The target is a Pseudomonadota protein containing a surface-adhesin protein E-like domain: MNKLITVILGLLLSSACYASGNWVKIMENEDAVLFLDKDSITQTQVEHVKRAELIFNNKKNAYSTVTVYEINCKSKQDHRVKISDYEKADAQGKLLGSQVINEPLEPADQRAVDLICH

The starting binder is a 122-residue nanobody, numbered sequentially along its chain: QVQLQESGGGLVQAGDSLRLSCTTSGSTRYIPYKGWFRQAPGEEREFGASINRFGYQNYADSVKGRFTISRDNAKNTVYLQMNSLKAEDTAVYYCAAPGLDSSRVFDFTYYWGQGTQVTVSS

The site spans several target strands, their loops and a C-terminal helix. From the binder's CDR3, Phe106 sits among target Ile26, Leu54, Tyr69, Asp109, Arg111 and Ala112, while Phe108 lies against a largely nonpolar patch that includes Met27, Ala32, Leu34 and Phe56. CDR1 and CDR2 reach toward target Tyr63, Asp85 and the strand from Leu96 to Gln99. All structures and binding effects here are computed, and none is measured.

## Round 1: N58G + S103K

The N58G + S103K variant is predicted to be a better binder than the starting design. In CDR2, binder Asn58 packs against target Tyr63, whereas Gly58 makes a backbone hydrogen bond to it, perhaps because losing the side chain allows a closer approach. Binder position 103 only grazes target Glu106 as either serine or lysine. Elsewhere, binder Tyr30 trades its hydrogen bond to target Asp85 for contact with Ile101 and Glu103. The two effects cannot be separated, and both substitutions are kept.

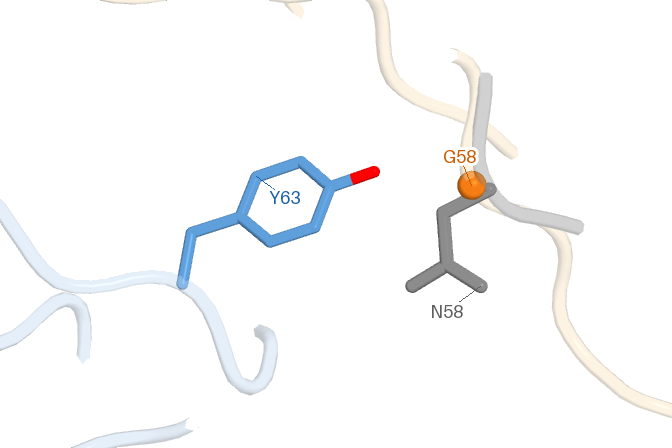
N58G beside target Tyr63, with the old side chain in gray, the new residue in orange and the target in blue. The close-ups each come from a single predicted structure, whose polar contacts are dashed; some don't hold up in repeat predictions, and the text doesn't count them.

## Round 2: Y33F

Y33F registers as a predicted improvement on the running best. Removing the hydroxyl from this CDR1 residue ends its hydrogen bond and packing with target Asn58, but the ring stays against target Tyr63. A polar group must shed water to enter an interface, and this hydrogen bond may not repay that cost. Phe33 is carried forward.

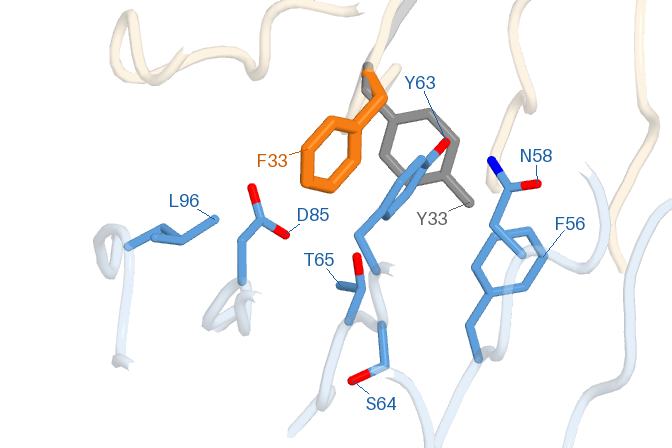
Y33F with target Phe56, Asn58, Tyr63 and Thr65.

## Round 3: Y56R + F106Y

The predicted effect of Y56R + F106Y is much weaker binding. The variant has no reliable pose, so only the old contacts can guide us. Binder Tyr56 in CDR2 rests on target Leu96, a poor partner for a charge, and Phe106 occupies a largely nonpolar pocket that may not suit a hydroxyl. Either change could be responsible, and neither is kept.

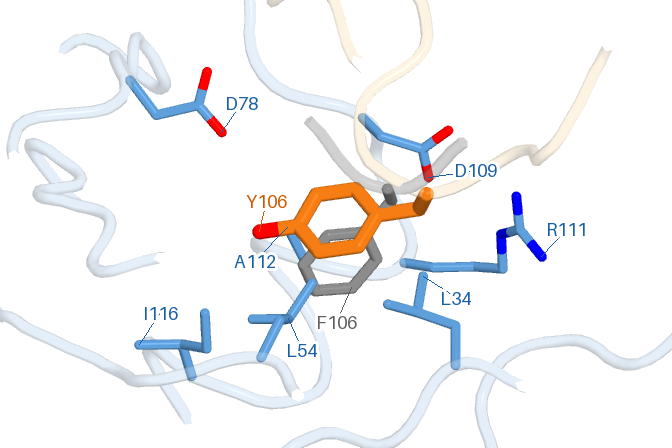
F106Y with target Leu34, Leu54, Asp109, Arg111 and Ala112.

## Round 4: N52H + F106Y

Relative to the running best, N52H + F106Y greatly reduces predicted binding. In CDR2, Asn52 hydrogen-bonds to target Asp85, while His52 instead packs against Tyr63, Asp85 and Leu96. Binder Tyr106 stays near its pocket and reaches target Leu34, but loses Ile26, Tyr69 and Arg111, including the backbone hydrogen bond. Both substitutions sacrifice a specific interaction, and the pair is dropped.

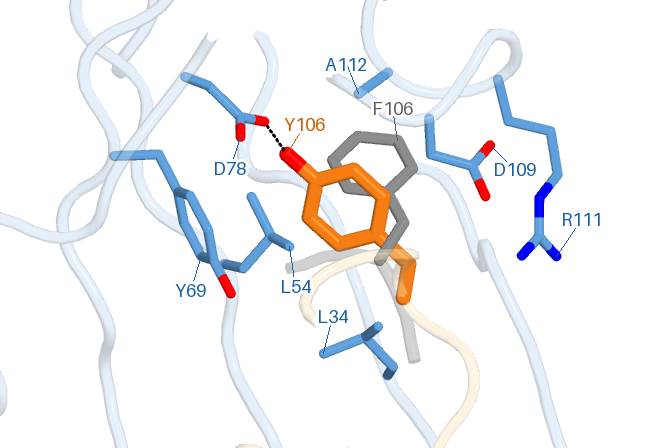
F106Y with target Leu54, Tyr69, Asp109 and Arg111.

## Round 5: P98F + F106Y

The P98F + F106Y variant looks, in the model, like a far worse binder than the running best. The nanobody shifts on the target. Phe98 in CDR3 finds no stable partner where proline touches target Phe56, and Tyr106 leaves the pocket and merely brushes target Met27. Replacing a compact, rigid proline may reshape the loop, though the tyrosine could also drive the shift. Both are discarded.

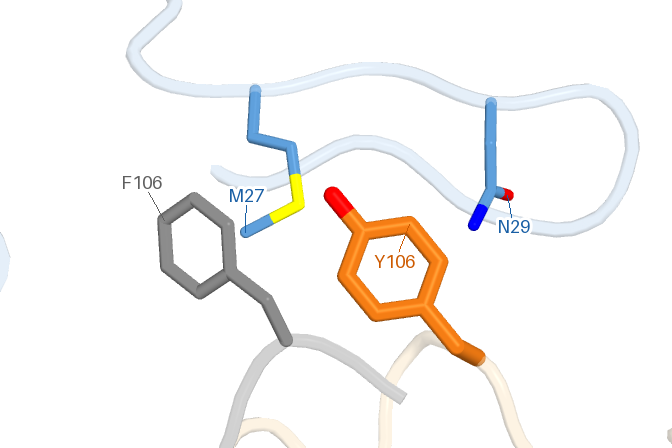
F106Y near target Met27 and Asn29, with the earlier binder superimposed on the variant's pose.

## Round 6: V105H + F106Q

V105H + F106Q is computed to be a large regression from the running best. No dependable pose emerges. In the running best, binder Val105 lies against target Tyr69, His79 and Arg80, next to Phe106 in its pocket. Making both residues polar plausibly removes much of the reward for burying this part of CDR3, so valine and phenylalanine remain.

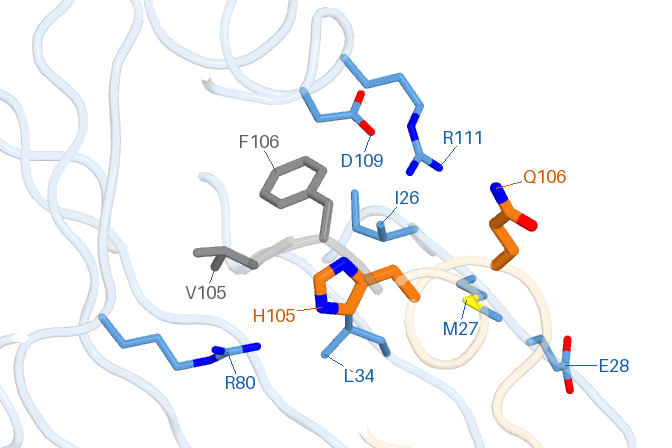
V105H + F106Q superimposed on the earlier design's pose, near target Ile26, Leu34, Arg80 and Arg111.

## Round 7: Y30F + F108Y

With Y30F + F108Y, binding is expected to become much weaker. The model cannot place this variant with confidence. One substitution removes a hydroxyl from CDR1, beside target Ile101 and Glu103. The other adds one to the CDR3 ring lying on target Met27, Leu34 and Phe56, where it may lack room or a partner. Their shares are unknown, and neither is retained.

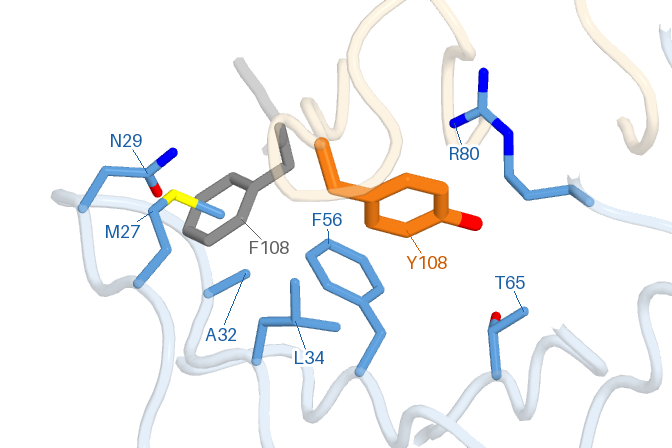
F108Y with target Met27, Ala32, Leu34 and Phe56.

## Round 8: Y56K + D107K

Y56K + D107K sharply reduces predicted binding relative to the running best. Binder position 56 gives up target Leu96, and the lysine lies against Tyr63 and Glu87 instead. Position 107 in CDR3 makes only glancing contacts before and after, and framework residues Phe37 and Phe47 change partners. Lost nonpolar packing or the added positive charge could explain the result. The pair is set aside.

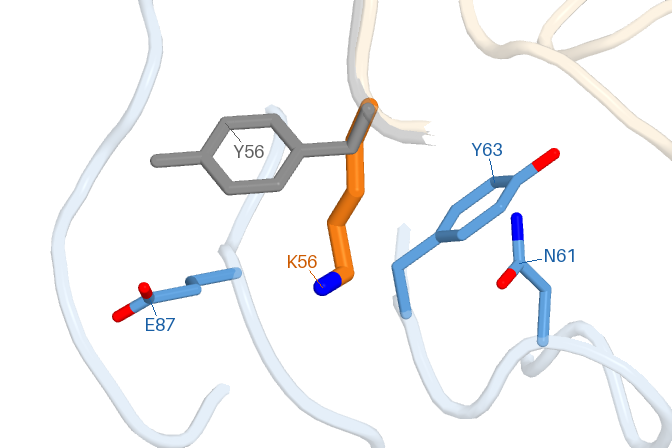
Y56K near target Asn61, Tyr63 and Glu87, with the earlier binder superimposed on the variant's pose.

## Round 9: P98I + F108W

The P98I + F108W variant is predicted to be a far worse binder than the running best. Its pose is too uncertain to interpret. Binder Pro98 and Phe108 both touch target Phe56, and both replacements are larger while still hydrophobic. Crowding or an altered loop shape is therefore a reasonable guess, and both original residues stay.

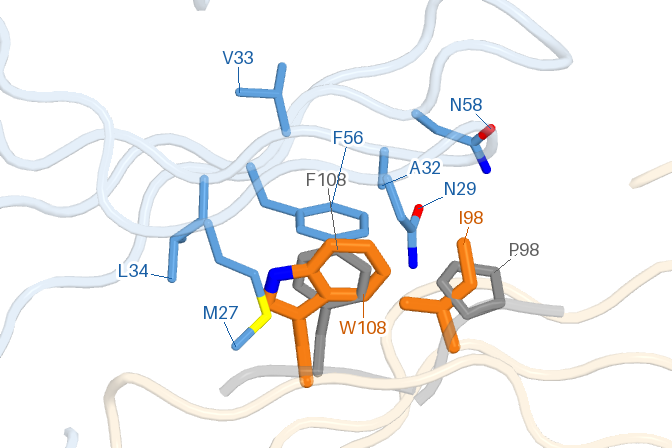
P98I + F108W with target Met27, Leu34, Phe56 and Asn58.

## Round 10: P32Y + F108Y

P32Y + F108Y marks a large predicted step back from the running best. In CDR1, Pro32 touches target Thr65, whereas Tyr32 hydrogen-bonds to Arg80 and packs on Ile83. Binder Tyr108 keeps much of its patch but loses target Asn29 and Val33, and framework Trp112 loses its hydrogen bond to target Asp31. The new CDR1 contacts apparently cannot offset these losses or the removal of a proline. Neither substitution is kept.

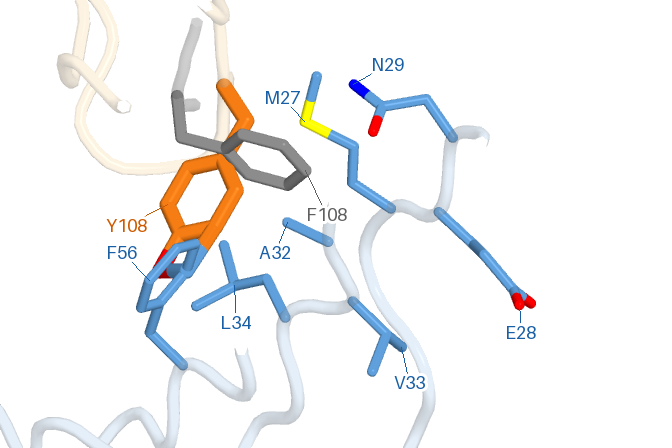
F108Y with target Met27, Asn29, Val33, Leu34 and Phe56.

## Round 11: Y56I + Y110N

The computed effect of Y56I + Y110N is a steep fall in binding. Binder Ile56 still reaches target Leu96. In CDR3, however, Tyr110 packs on target Asp31 and Ala32 and hydrogen-bonds to target Asn58, and the shorter asparagine retains only Asp31. This suggests that reach matters at 110, although contacts also slip in CDR2. Both tyrosines remain.

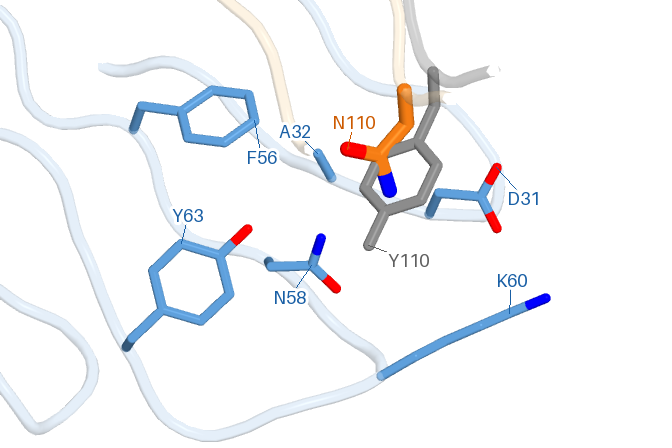
Y110N with target Asp31, Ala32 and Asn58.

## Round 12: F54Y + R104N

Relative to the running best, F54Y + R104N improves predicted binding. In CDR2, Tyr54 stays on target Gly97 and Ser98, exchanges Asp85 and Gln99 for Leu96, and adds a hydrogen bond to the Ser98 backbone. In CDR3, Arg104 only skims the like-charged target Arg80, whereas Asn104 packs against Asp109 and hydrogen-bonds to it. Binder Tyr56 also gains a hydrogen bond to target Glu87, while Asn52 loses its bond to Asp85. Each new residue finds a polar partner, so either may contribute, and both are carried forward.

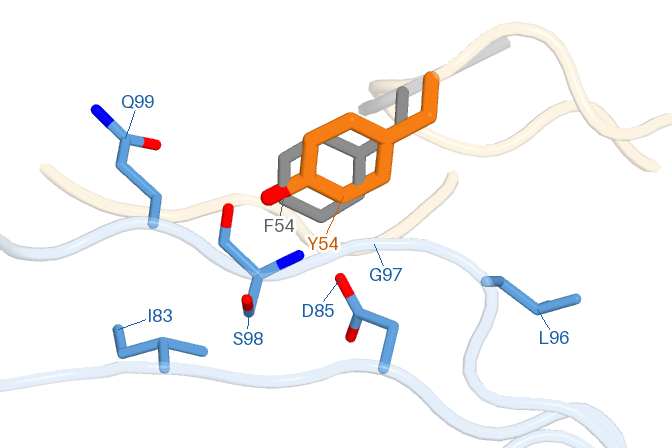
F54Y with target Asp85, Leu96, Gly97, Ser98 and Gln99.

## Round 13: Y54T + L100H

The Y54T + L100H variant is modelled as a much poorer binder than the running best. Binder Thr54 scarcely reaches target Leu96 and Gly97 and loses the bond to Ser98, so a hydroxyl on a short side chain seems no substitute for tyrosine. In CDR3, His100 makes a backbone hydrogen bond to target Arg80 but abandons leucine's contact with Phe56. Packing is lost at both sites, and the pair is dropped.

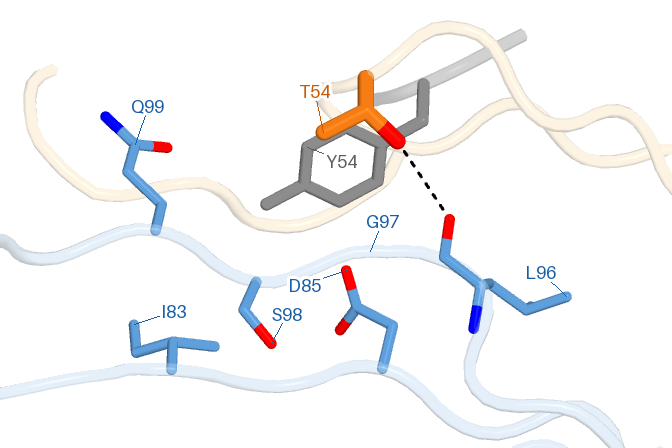
Y54T with target Leu96, Gly97 and Ser98.

## Round 14: R29I + Y110L

R29I + Y110L comes out as a large predicted regression from the running best. Position 29 in CDR1 has no lasting target contact as either residue. Binder Leu110 keeps target Asp31 but loses Ala32 and the hydrogen bond to Asn58, just as asparagine does in round 11. That makes position 110 the likelier cause, though it is not tested alone. Neither change is retained.

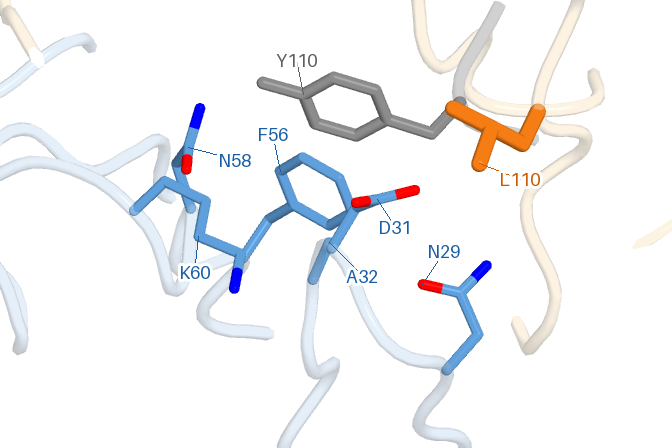
Y110L with target Asp31, Ala32 and Asn58.

## Round 15: F106Y

F106Y alone is expected to weaken binding greatly. The tyrosine keeps the backbone hydrogen bond to target Arg111 and still touches Ile26, Leu54, Asp109 and Ala112, but no longer packs against Tyr69 or Arg111. The pocket seems to have little tolerance for an added hydroxyl. This substitution could by itself account for rounds 3 to 5, so those rounds say little about its partners. Phe106 stays.

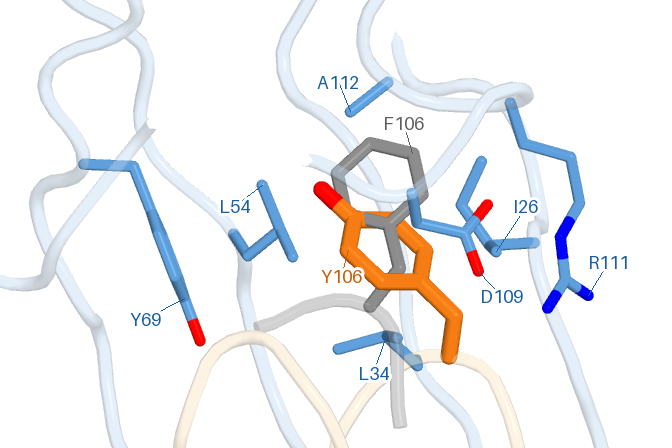
F106Y with target Ile26, Leu54, Tyr69, Asp109 and Arg111.

## Round 16: N52G + D107S

N52G + D107S improves on the running best in predicted binding. Binder position 52, by now only loosely in touch with the target, becomes a glycine that grazes Tyr63. Asp107 packs on target Met27, while the smaller, neutral serine touches it only lightly. In CDR1, Arg29 gains a salt bridge and Tyr30 a hydrogen bond to target Glu103, and Pro32 gains a backbone hydrogen bond to Tyr63. Other hydrogen bonds, from binder Ser50, Arg53 and Tyr56, are lost. The substituted residues' own contacts do not explain the gain, though trimming them may let the loops settle. Both are kept.

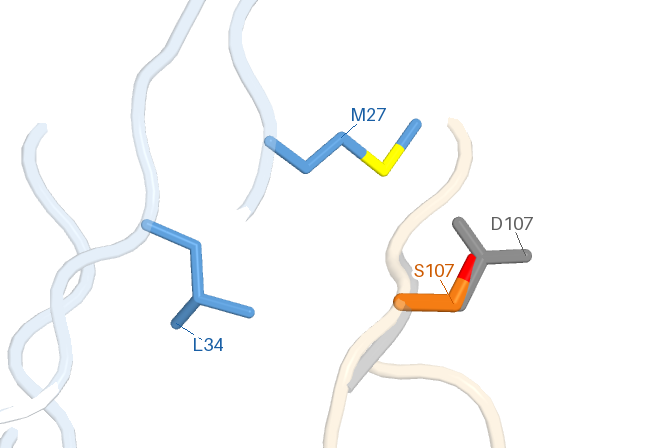
D107S with target Met27 and Leu34.

## The final design

The best design overall carries Y33F + N52G + F54Y + N58G + S103K + R104N + D107S. It has a confidently modelled interface and is predicted to bind far better than the start.

Its sequence is: QVQLQESGGGLVQAGDSLRLSCTTSGSTRYIPFKGWFRQAPGEEREFGASIGRYGYQGYADSVKGRFTISRDNAKNTVYLQMNSLKAEDTAVYYCAAPGLDSKNVFSFTYYWGQGTQVTVSS

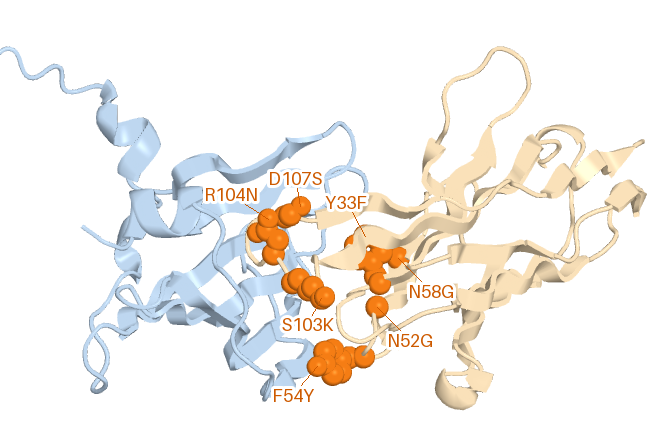
The whole final complex, with the target in pale blue, the binder in pale orange and the side chains that differ from the start as orange spheres.

## What the target asks of a binder

The predictions favor a hydrophobic CDR3 core. The clearest preference is for phenylalanine at binder position 106, in the pocket by target Ile26, Leu54 and Tyr69, where even tyrosine is costly. Paired substitutions also support keeping Phe108 on the Met27, Leu34 and Phe56 patch, Pro98 and Leu100 against target Phe56, and Val105 by target Tyr69. Tyrosine appears to suit binder position 110, with the reach to hydrogen-bond to target Asn58.

Around that core, the predictions favor phenylalanine over tyrosine at binder position 33, against target Tyr63. The best design also has Tyr54 and Tyr56 along the target's Leu96 strand, Asn104 bonded to target Asp109, and small residues at 52, 58 and 107, although none of these is tested alone. The changes to avoid, on this computed evidence, are extra bulk or polarity in the CDR3 core, shorter side chains at 54 and 110, and, less certainly, positive charge at 56.